# Mutating a minibinder against a VRR-NUC domain protein

The target is a VRR-NUC domain-containing protein from Holdemania massiliensis.

Target sequence: MSLRNSKSYKTLEAELEKRLVDKVTNLGGLAWKFTSQGTVGVPDRIILFCGKIFFVEMKAPGKDLREIQQWRKHQLEREGFTVLRLRTKEEVDEFVDHLVHAEIQSQRESERRIAEIFGTKREGDQNAI

Starting minibinder: DDEERERRRRAEEQAQEELSELMEELFSLMDENPGESKKEILEKFLERLMNRYARFRENPPSEEDREERELMEEFFERIIEVFARQIES

Folding the sequences together gives this model.
Amino acid sequence: MSLRNSKSYKTLEAELEKRLVDKVTNLGGLAWKFTSQGTVGVPDRIILFCGKIFFVEMKAPGKDLREIQQWRKHQLEREGFTVLRLRTKEEVDEFVDHLVHAEIQSQRESERRIAEIFGTKREGDQNAI
Amino acid sequence: DDEERERRRRAEEQAQEELSELMEELFSLMDENPGESKKEILEKFLERLMNRYARFRENPPSEEDREERELMEEFFERIIEVFARQIES
Repeated sequence: MSLRNSKSYKTLEAELEKRLVDKVTNLGGLAWKFTSQGTVGVPDRIILFCGKIFFVEMKAPGKDLREIQQWRKHQLEREGFTVLRLRTKEEVDEFVDHLVHAEIQSQRESERRIAEIFGTKREGDQNAI
Repeated sequence: DDEERERRRRAEEQAQEELSELMEELFSLMDENPGESKKEILEKFLERLMNRYARFRENPPSEEDREERELMEEFFERIIEVFARQIES
């Protein structure tokens, strides 16, 4: 059963995409759209955050990757890239939360290693944030 | 201020256009060379990326657009680093 509303699927997709871009940008990451006319099934957005790269395909609720997009996703994954299909506000928020969590843990691990090696004072590491 | 926002918007648009051309090259390399390994494909891609960056540095934006130049340099350097790391994996 399809859900009918007053907005087109393109409008819903664009709203989710804007949410993703705004949240990633607010964290200091880059979320760029790209197009490719000479290749098929490619994701339409790349995200760079803390030295990592994510390919993202935005889909409206109730939509999924077409077969050609699924083929491209698997190709990229075999090459070692992360490719995500995001189609709900919850999925966007969960992805962004994982970015934040990973950054905090990486920063804490680096600071712990430095203190371990050099005996650096630890009093200010929590307050530096 | 509105002038700084407009300069940044233009720089981001330029970076996105450059990114689209780079991604087309990557995907084309994959499609045109199906028997090549991940490492071989990415080495070819990195060579093209570094040549683009070298050409950008030889013809930089004017001094008035220093912030745009710095943004594009960071774009190239970040992309080069990430893709170089992919070769190691």

All structures and outcomes here come from a computational model, and none has been tested in the lab.

## Q16E and I79L

Together, Q16E and I79L improve predicted binding over the starting design. In the binder's first helix, Gln16 rests against the target's Trp32, whereas Glu16 only grazes neighboring Lys33. In the third helix, position 79 moves from the target's Leu48 onto Trp32. Leucine may be a better partner for that aromatic ring than polar glutamine, though either mutation could explain the gain. This mutant becomes the current lead.

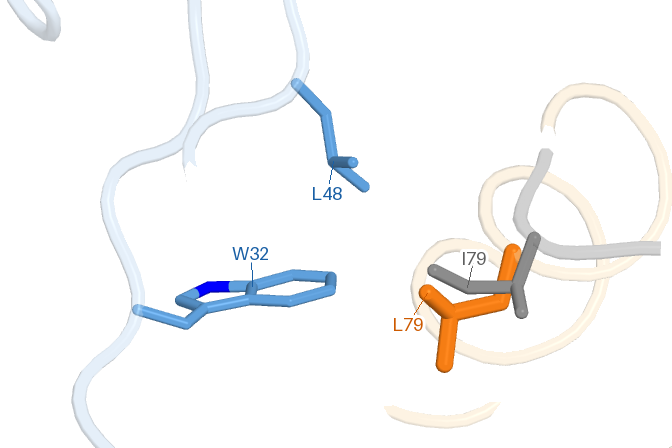
I79L beside Trp32 and Leu48, with the old side chain in gray, the new one in orange and the target's residues in blue. In every panel, a dashed line is a polar contact in that particular model; the text counts only contacts that most of the models share.

## M23L, S37K and K38R

Predicted binding is reduced with M23L, S37K and K38R. The binder's Met23, in the first helix, reaches the target's Phe34 and Phe55; Leu23 trades Phe55 for Ile46. Loop residue Lys37 makes no lasting contact, while Arg38 in the second helix adds a hydrogen bond to the backbone of the target's Glu79. Branched leucine may fit less well than flexible methionine, but the cause is not isolated.

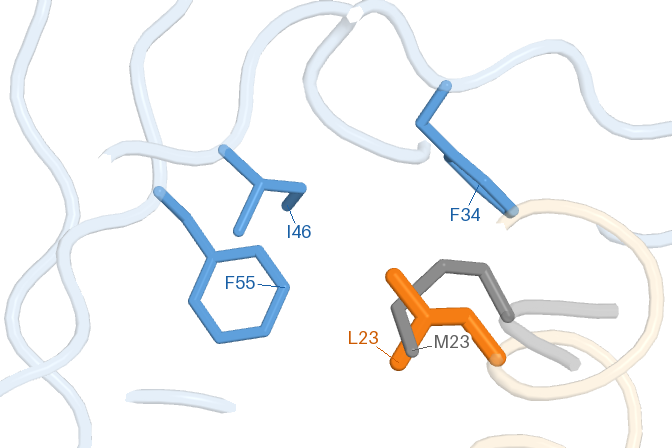
M23L with the target's Phe34, Ile46 and Phe55.

## S20E

On its own, S20E has a large negative predicted effect. Ser20, in the binder's first helix, touches the target's Phe34 and hydrogen-bonds to the backbone of Thr35. Glutamate keeps only the Phe34 contact, and the binder's Leu19 slips off that ring. A small hydroxyl side chain appears to suit this close approach to the backbone better than a long, charged one.

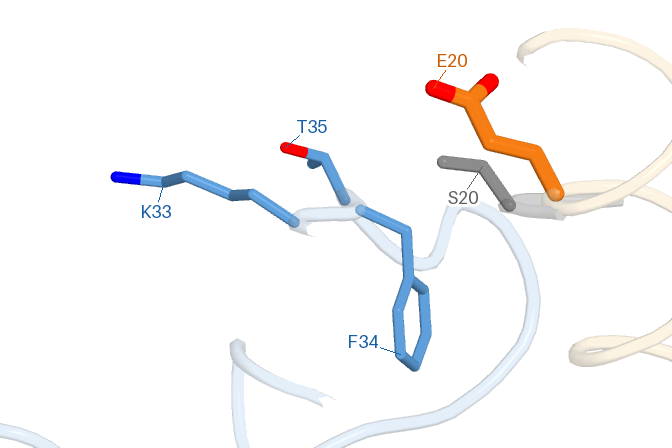
S20E with the target's Lys33, Phe34 and Thr35.

## F27I, R78H and L79K

Combining F27I, R78H and L79K sharply reduces predicted binding. The model cannot place this mutant reliably, so only the old contacts offer clues. The binder's Phe27 nestles among the target's Phe34, Thr39, Val42, Phe55 and Leu76, while binder residues Arg78 and Leu79 cover the target's Leu30 and Trp32. Shrinking the ring and putting a charge beside tryptophan could both be costly.

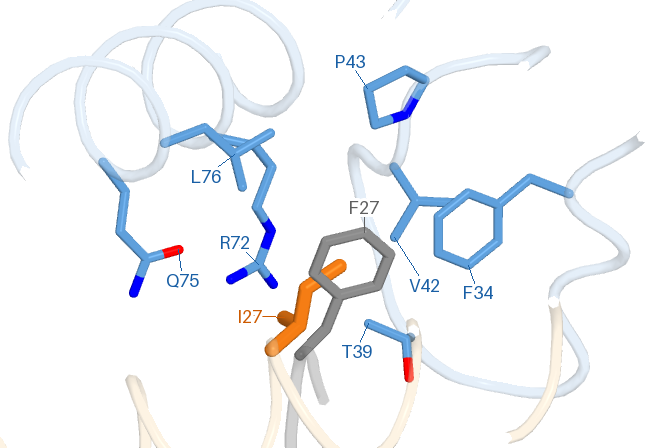
F27I with target residues including Phe34, Thr39, Val42 and Leu76.

## M23F, F27L and M30R

The predicted effect of M23F, F27L and M30R, all in the first helix, is negative. The binder's Phe23 adds contacts with the target's Ile46 and Ile53, but Leu27 leaves the hydrophobic pocket and touches only the target's Gln75. The binder's Arg30 forms a salt bridge with the target's Glu79, giving up methionine's contacts with Gln75, Leu76 and Phe81. The additions apparently fail to make up for the lost packing.

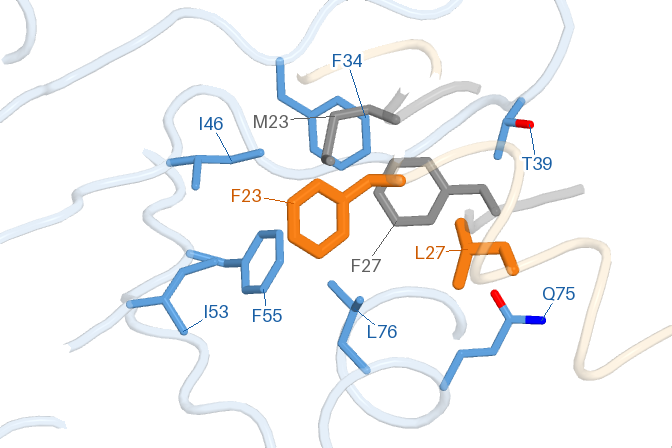
F27L and M23F with target residues including Phe34, Ile53, Phe55 and Gln75.

## E16D, L19Q and F27A

With E16D, L19Q and F27A, predicted binding is greatly reduced. The binder's Asp16 has no stable partner. Leu19, also in the first helix, spans the target's Trp32, Phe34 and Ile46, but polar glutamine keeps only Trp32. Alanine at binder position 27 still touches the target's Phe34 and Thr39, yet falls short of Val42, Phe55 and Leu76. Losing hydrophobic cover at both sites is a likely explanation.

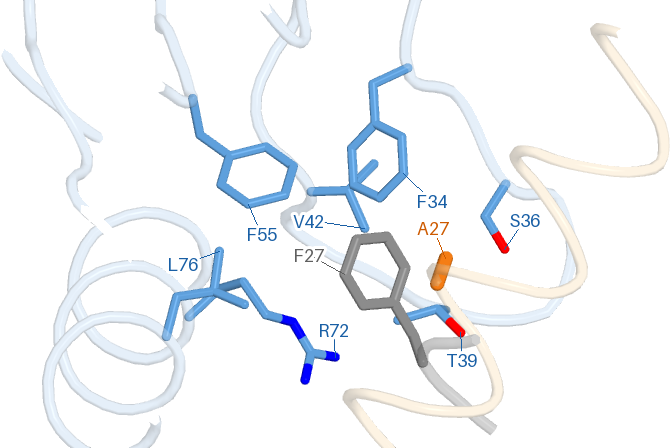
F27A with target residues including Phe34, Thr39, Val42, Phe55 and Leu76.

## E16L and L19R

The pair E16L and L19R has a strongly negative predicted effect. The binder's Leu16 brushes the target's Lys33 much as glutamate does. At position 19, arginine behaves like the earlier glutamine, holding the target's Trp32 but losing Phe34 and Ile46. Both results suggest that this patch prefers a nonpolar side chain, although both mutants also remove the binder's Glu16.

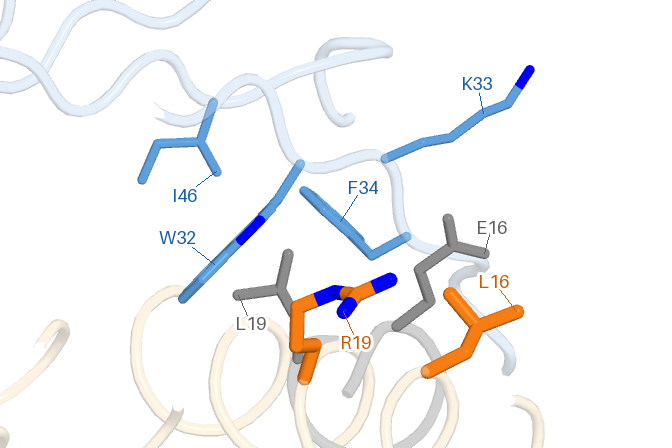
L19R and E16L with the target's Trp32, Lys33, Phe34 and Ile46.

## E16D, E24R and F27Y

Predicted binding is much reduced by E16D, E24R and F27Y, and the modelled complex is too uncertain to interpret. In the current lead, the binder's Glu24 hydrogen-bonds to the backbone of the target's Gly38, an interaction that a charge reversal could disrupt. Tyrosine at binder position 27 would bring a hydroxyl toward a mostly nonpolar pocket. Either could contribute, as could shortening the binder's Glu16.

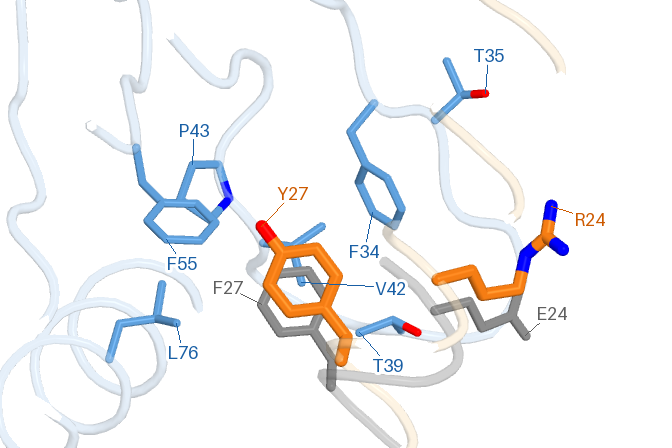
F27Y and E24R with target residues including Phe34, Thr39, Val42 and Leu76.

## Q86H

The single mutation Q86H improves predicted binding. Near the end of the binder's third helix, Gln86 leans on the target's Ile53. Histidine instead lies against the target's Gly80 and Phe81 and hydrogen-bonds to the backbone of Glu79. Its ring offers both a flat face and polar nitrogens, which plausibly suits this turn at the end of a target helix. The binder's Glu24 also gains a hydrogen bond to the target's Ser36. His86 joins the current lead.

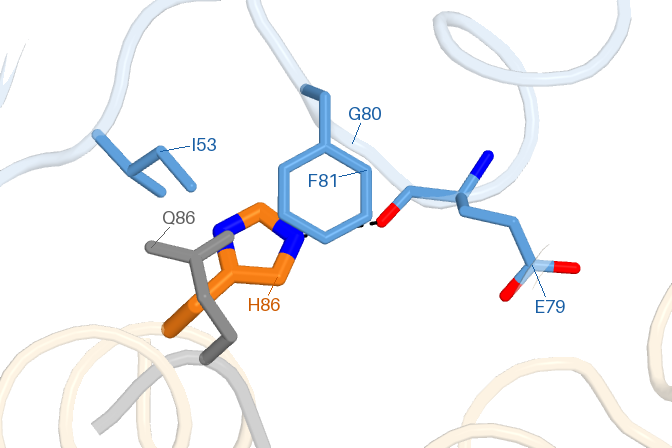
Q86H with the target's Ile53, Glu79, Gly80 and Phe81.

## E24A, E74Y and L79V

A large negative predicted effect follows from E24A, E74Y and L79V. The binder's Glu24 hydrogen-bonds to the target's Ser36 and to the backbone of Gly38 and Thr39; alanine merely touches Ser36. In the binder's third helix, Tyr74 settles against the target's Leu30, but the shorter Val79 loses Trp32. The missing hydrogen bonds and tryptophan contact probably outweigh what tyrosine adds.

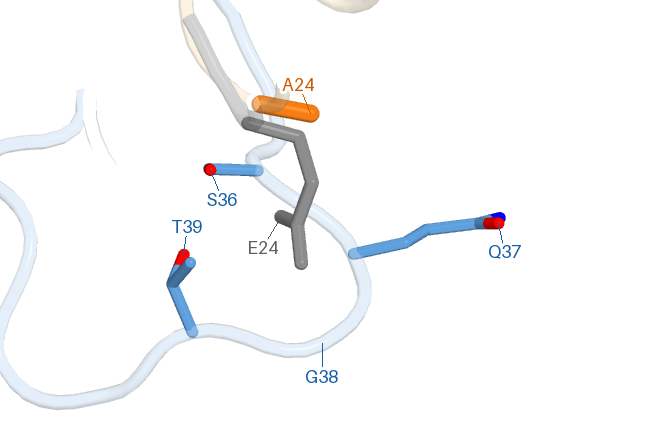
E24A with the target's Ser36, Gln37, Gly38 and Thr39.

## M23V, F75I and R78F

M23V, F75I and R78F together reduce predicted binding substantially. The binder's Val23 keeps the target's Phe34 but, like leucine earlier, misses Phe55. In the third helix, isoleucine at position 75 only skims the target's Trp32, where phenylalanine sits firmly, and position 78 switches from the target's Leu30 to Leu48. The smaller side chains may leave the target's aromatic residues poorly covered.

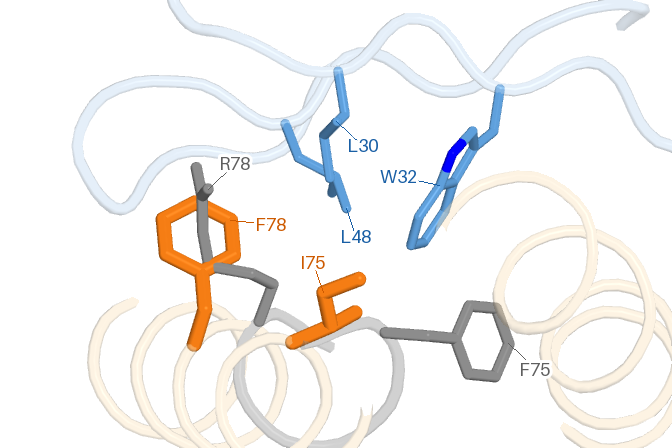
R78F and F75I with the target's Leu30, Trp32 and Leu48.

## F75E

Predicted binding is reduced by F75E alone. Replacing the binder's Phe75 with glutamate leaves only glancing contact with the target's Trp32 and Leu30. The binder's Glu16 gains a salt bridge to the target's Arg45, while binder residues Leu19 and Glu24 lose the target's Phe34 and Gly38, respectively. As with isoleucine, the result suggests that a ring beside the target's Trp32 helps seat the binder.

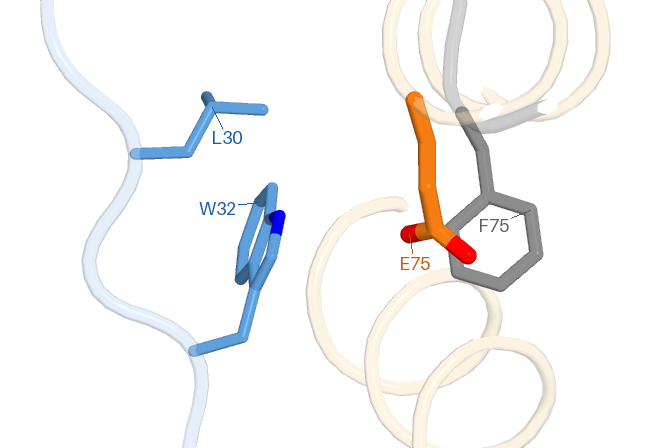
F75E with the target's Leu30 and Trp32.

## K38R

K38R leaves predicted binding essentially unchanged. The binder's Lys38 touches the target's Glu79 and sits near the like charge of the target's Arg78. Arginine keeps the Glu79 contact and adds a backbone hydrogen bond there, while the binder's Phe27 loses touch with the target's Arg72. The two positive side chains seem interchangeable, which points to M23L or S37K as the cause of the earlier decline. The current lead keeps lysine.

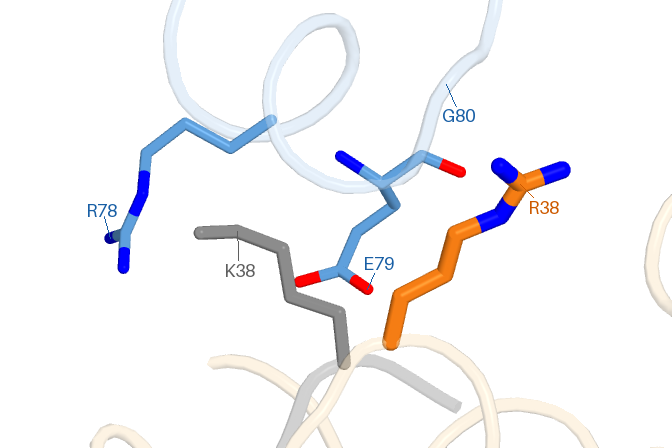
K38R with the target's Arg78, Glu79 and Gly80.

## E24S, E74N and F83Y

For E24S, E74N and F83Y, the predicted effect is strongly negative, and no dependable binding geometry emerges. Serine at binder position 24 may be too short to replace glutamate's hydrogen bonds to the target loop. The binder's Phe83 lies against the target's Ile53 and Phe81, where a tyrosine hydroxyl could be awkward. The binder's Glu74 has little target contact to lose, but none of the mutations can be singled out.

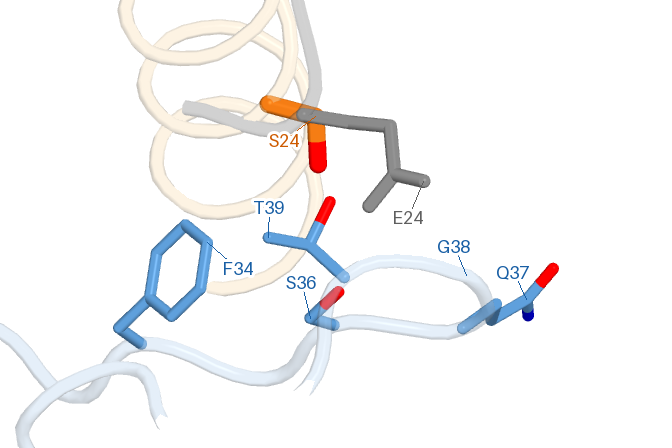
E24S with target residues including Ser36, Gln37, Gly38 and Thr39.

## E21G, E24D and V82F

Predicted binding is improved with E21G, E24D and V82F. Binder position 21 has no persistent target contact before or after. The binder's Asp24 keeps the hydrogen bond to the target's Ser36 and bonds to the backbone of Gln37 in place of Gly38 and Thr39, so a shorter acid can still engage this loop.

In the third helix, Phe82 retains valine's contacts with the target's Leu48, Gly51, Lys52 and Ile53 and extends to Phe49. The binder's Phe83 and His86 also pick up the target's Ile46 and Ile53, respectively. Fuller cover of this hairpin may explain the gain, though the mutations are only tested together. All three enter the current lead.

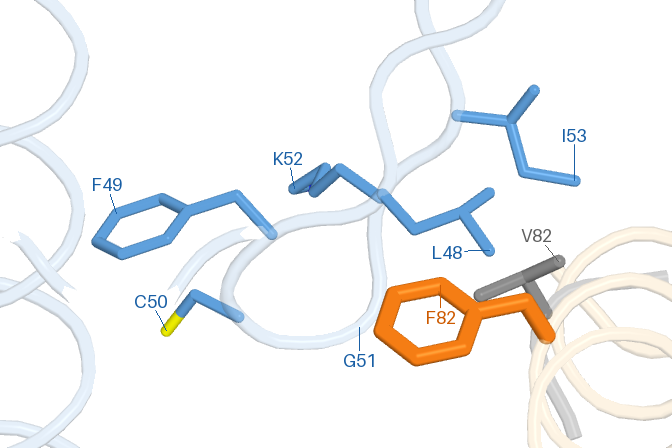
V82F with target residues including Leu48, Phe49, Gly51 and Ile53.

## E16K, D31E and K38M

The combination of E16K, D31E and K38M markedly reduces predicted binding. Lysine at binder position 16 loses contact with the target's Lys33, perhaps through charge repulsion. In the same helix, Glu31 preserves aspartate's salt bridge to the target's Arg72 but drops its hydrogen bond to Gln75. The binder's Met38 spreads onto the target's Gly80 and Phe81, while the binder's His86 loses Phe81, possibly because the two compete for space.

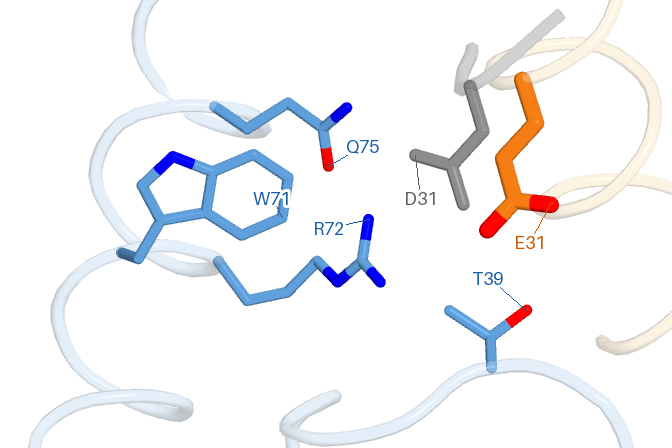
D31E with the target's Thr39, Trp71, Arg72 and Gln75.

## D31L, F75L and F82P

D31L, F75L and F82P have a negative predicted effect. The binder's Leu31 touches the target's Arg72 but can form neither the salt bridge nor the hydrogen bond to Gln75. The binder's Leu75 stays against the target's Trp32. Proline at binder position 82 keeps only the target's Gly51 and Ile53, and it also tends to distort helices. Lost polar bonds and thinner hairpin contact could each play a part.

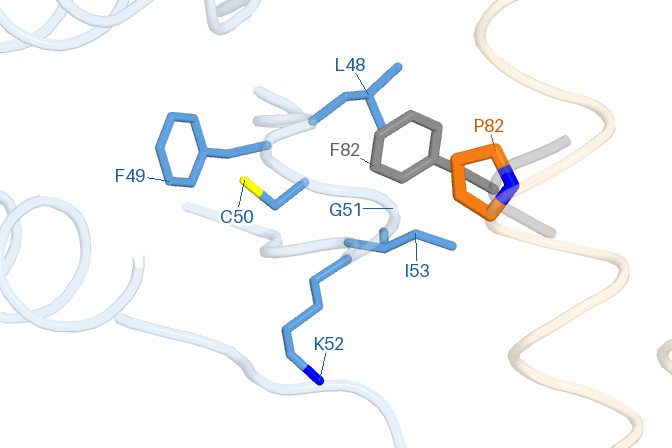
F82P with target residues including Leu48, Phe49, Gly51 and Ile53.

## E16R, S37V and L79V

Predicted binding is heavily reduced with E16R, S37V and L79V, and the binder's placement is too uncertain to assign contacts. Arginine at binder position 16 would put a positive charge near the target's Lys33, and valine at 79 has already lost the target's Trp32 in another mutant. The binder's Ser37 has no regular target partner, so the contacts say little about that mutation.

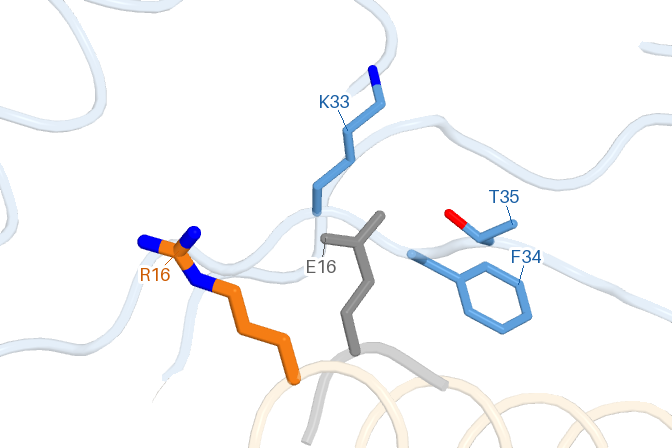
E16R with the target's Lys33, Phe34 and Thr35.

## The final design

The best design carries Q16E, E21G, E24D, I79L, V82F and Q86H. Its predicted binding is greatly improved over the start, and its interface is modelled with confidence.

Final sequence: DDEERERRRRAEEQAEEELSGLMDELFSLMDENPGESKKEILEKFLERLMNRYARFRENPPSEEDREERELMEEFFERLIEFFARHIES

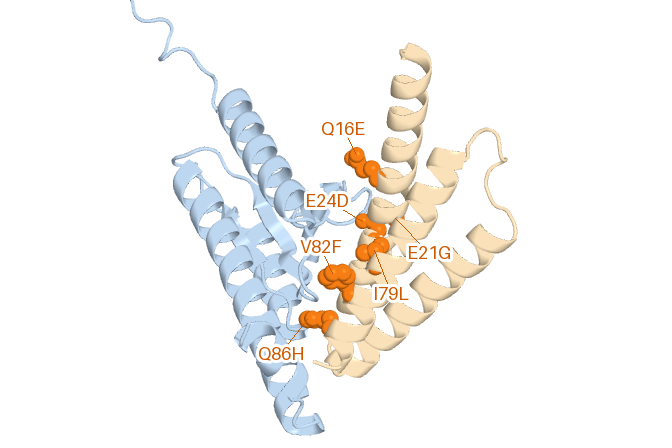
The final complex, with the target in pale blue, the binder in pale orange and side chains that differ from the start as orange spheres.

## What this target wants from a binder

The predictions favor broad hydrophobic cover of the target's strands. From the binder's first helix, Leu19 spans the target's Trp32, Phe34 and Ile46, Met23 reaches Phe55, and Phe27 fills the pocket lined by Phe34, Thr39, Val42 and Leu76. The binder's Met30 continues along the target's helix. From the third helix, Phe75 and Leu79 meet the target's Trp32, while Phe82 and Phe83 cover the region from Ile46 to Ile53.

Around that core, the predictions favor well-placed polar groups. The binder's Ser20 bonds to the backbone of the target's Thr35, an acid at binder position 24 engages the loop around Ser36, and Asp31 pairs with the target's Arg72 and Gln75. The binder's His86 meets the turn from the target's Glu79 to Phe81. Lysine and arginine serve about equally at binder position 38.

The clearest things to avoid are glutamate at binder positions 20 and 75, since each reduces predicted binding by itself. Evidence from combined mutations is less certain, but it also argues against polar residues at 19, replacing Met23 or Phe27, removing the acid at 24, a positive charge at 16, and valine or lysine at 79.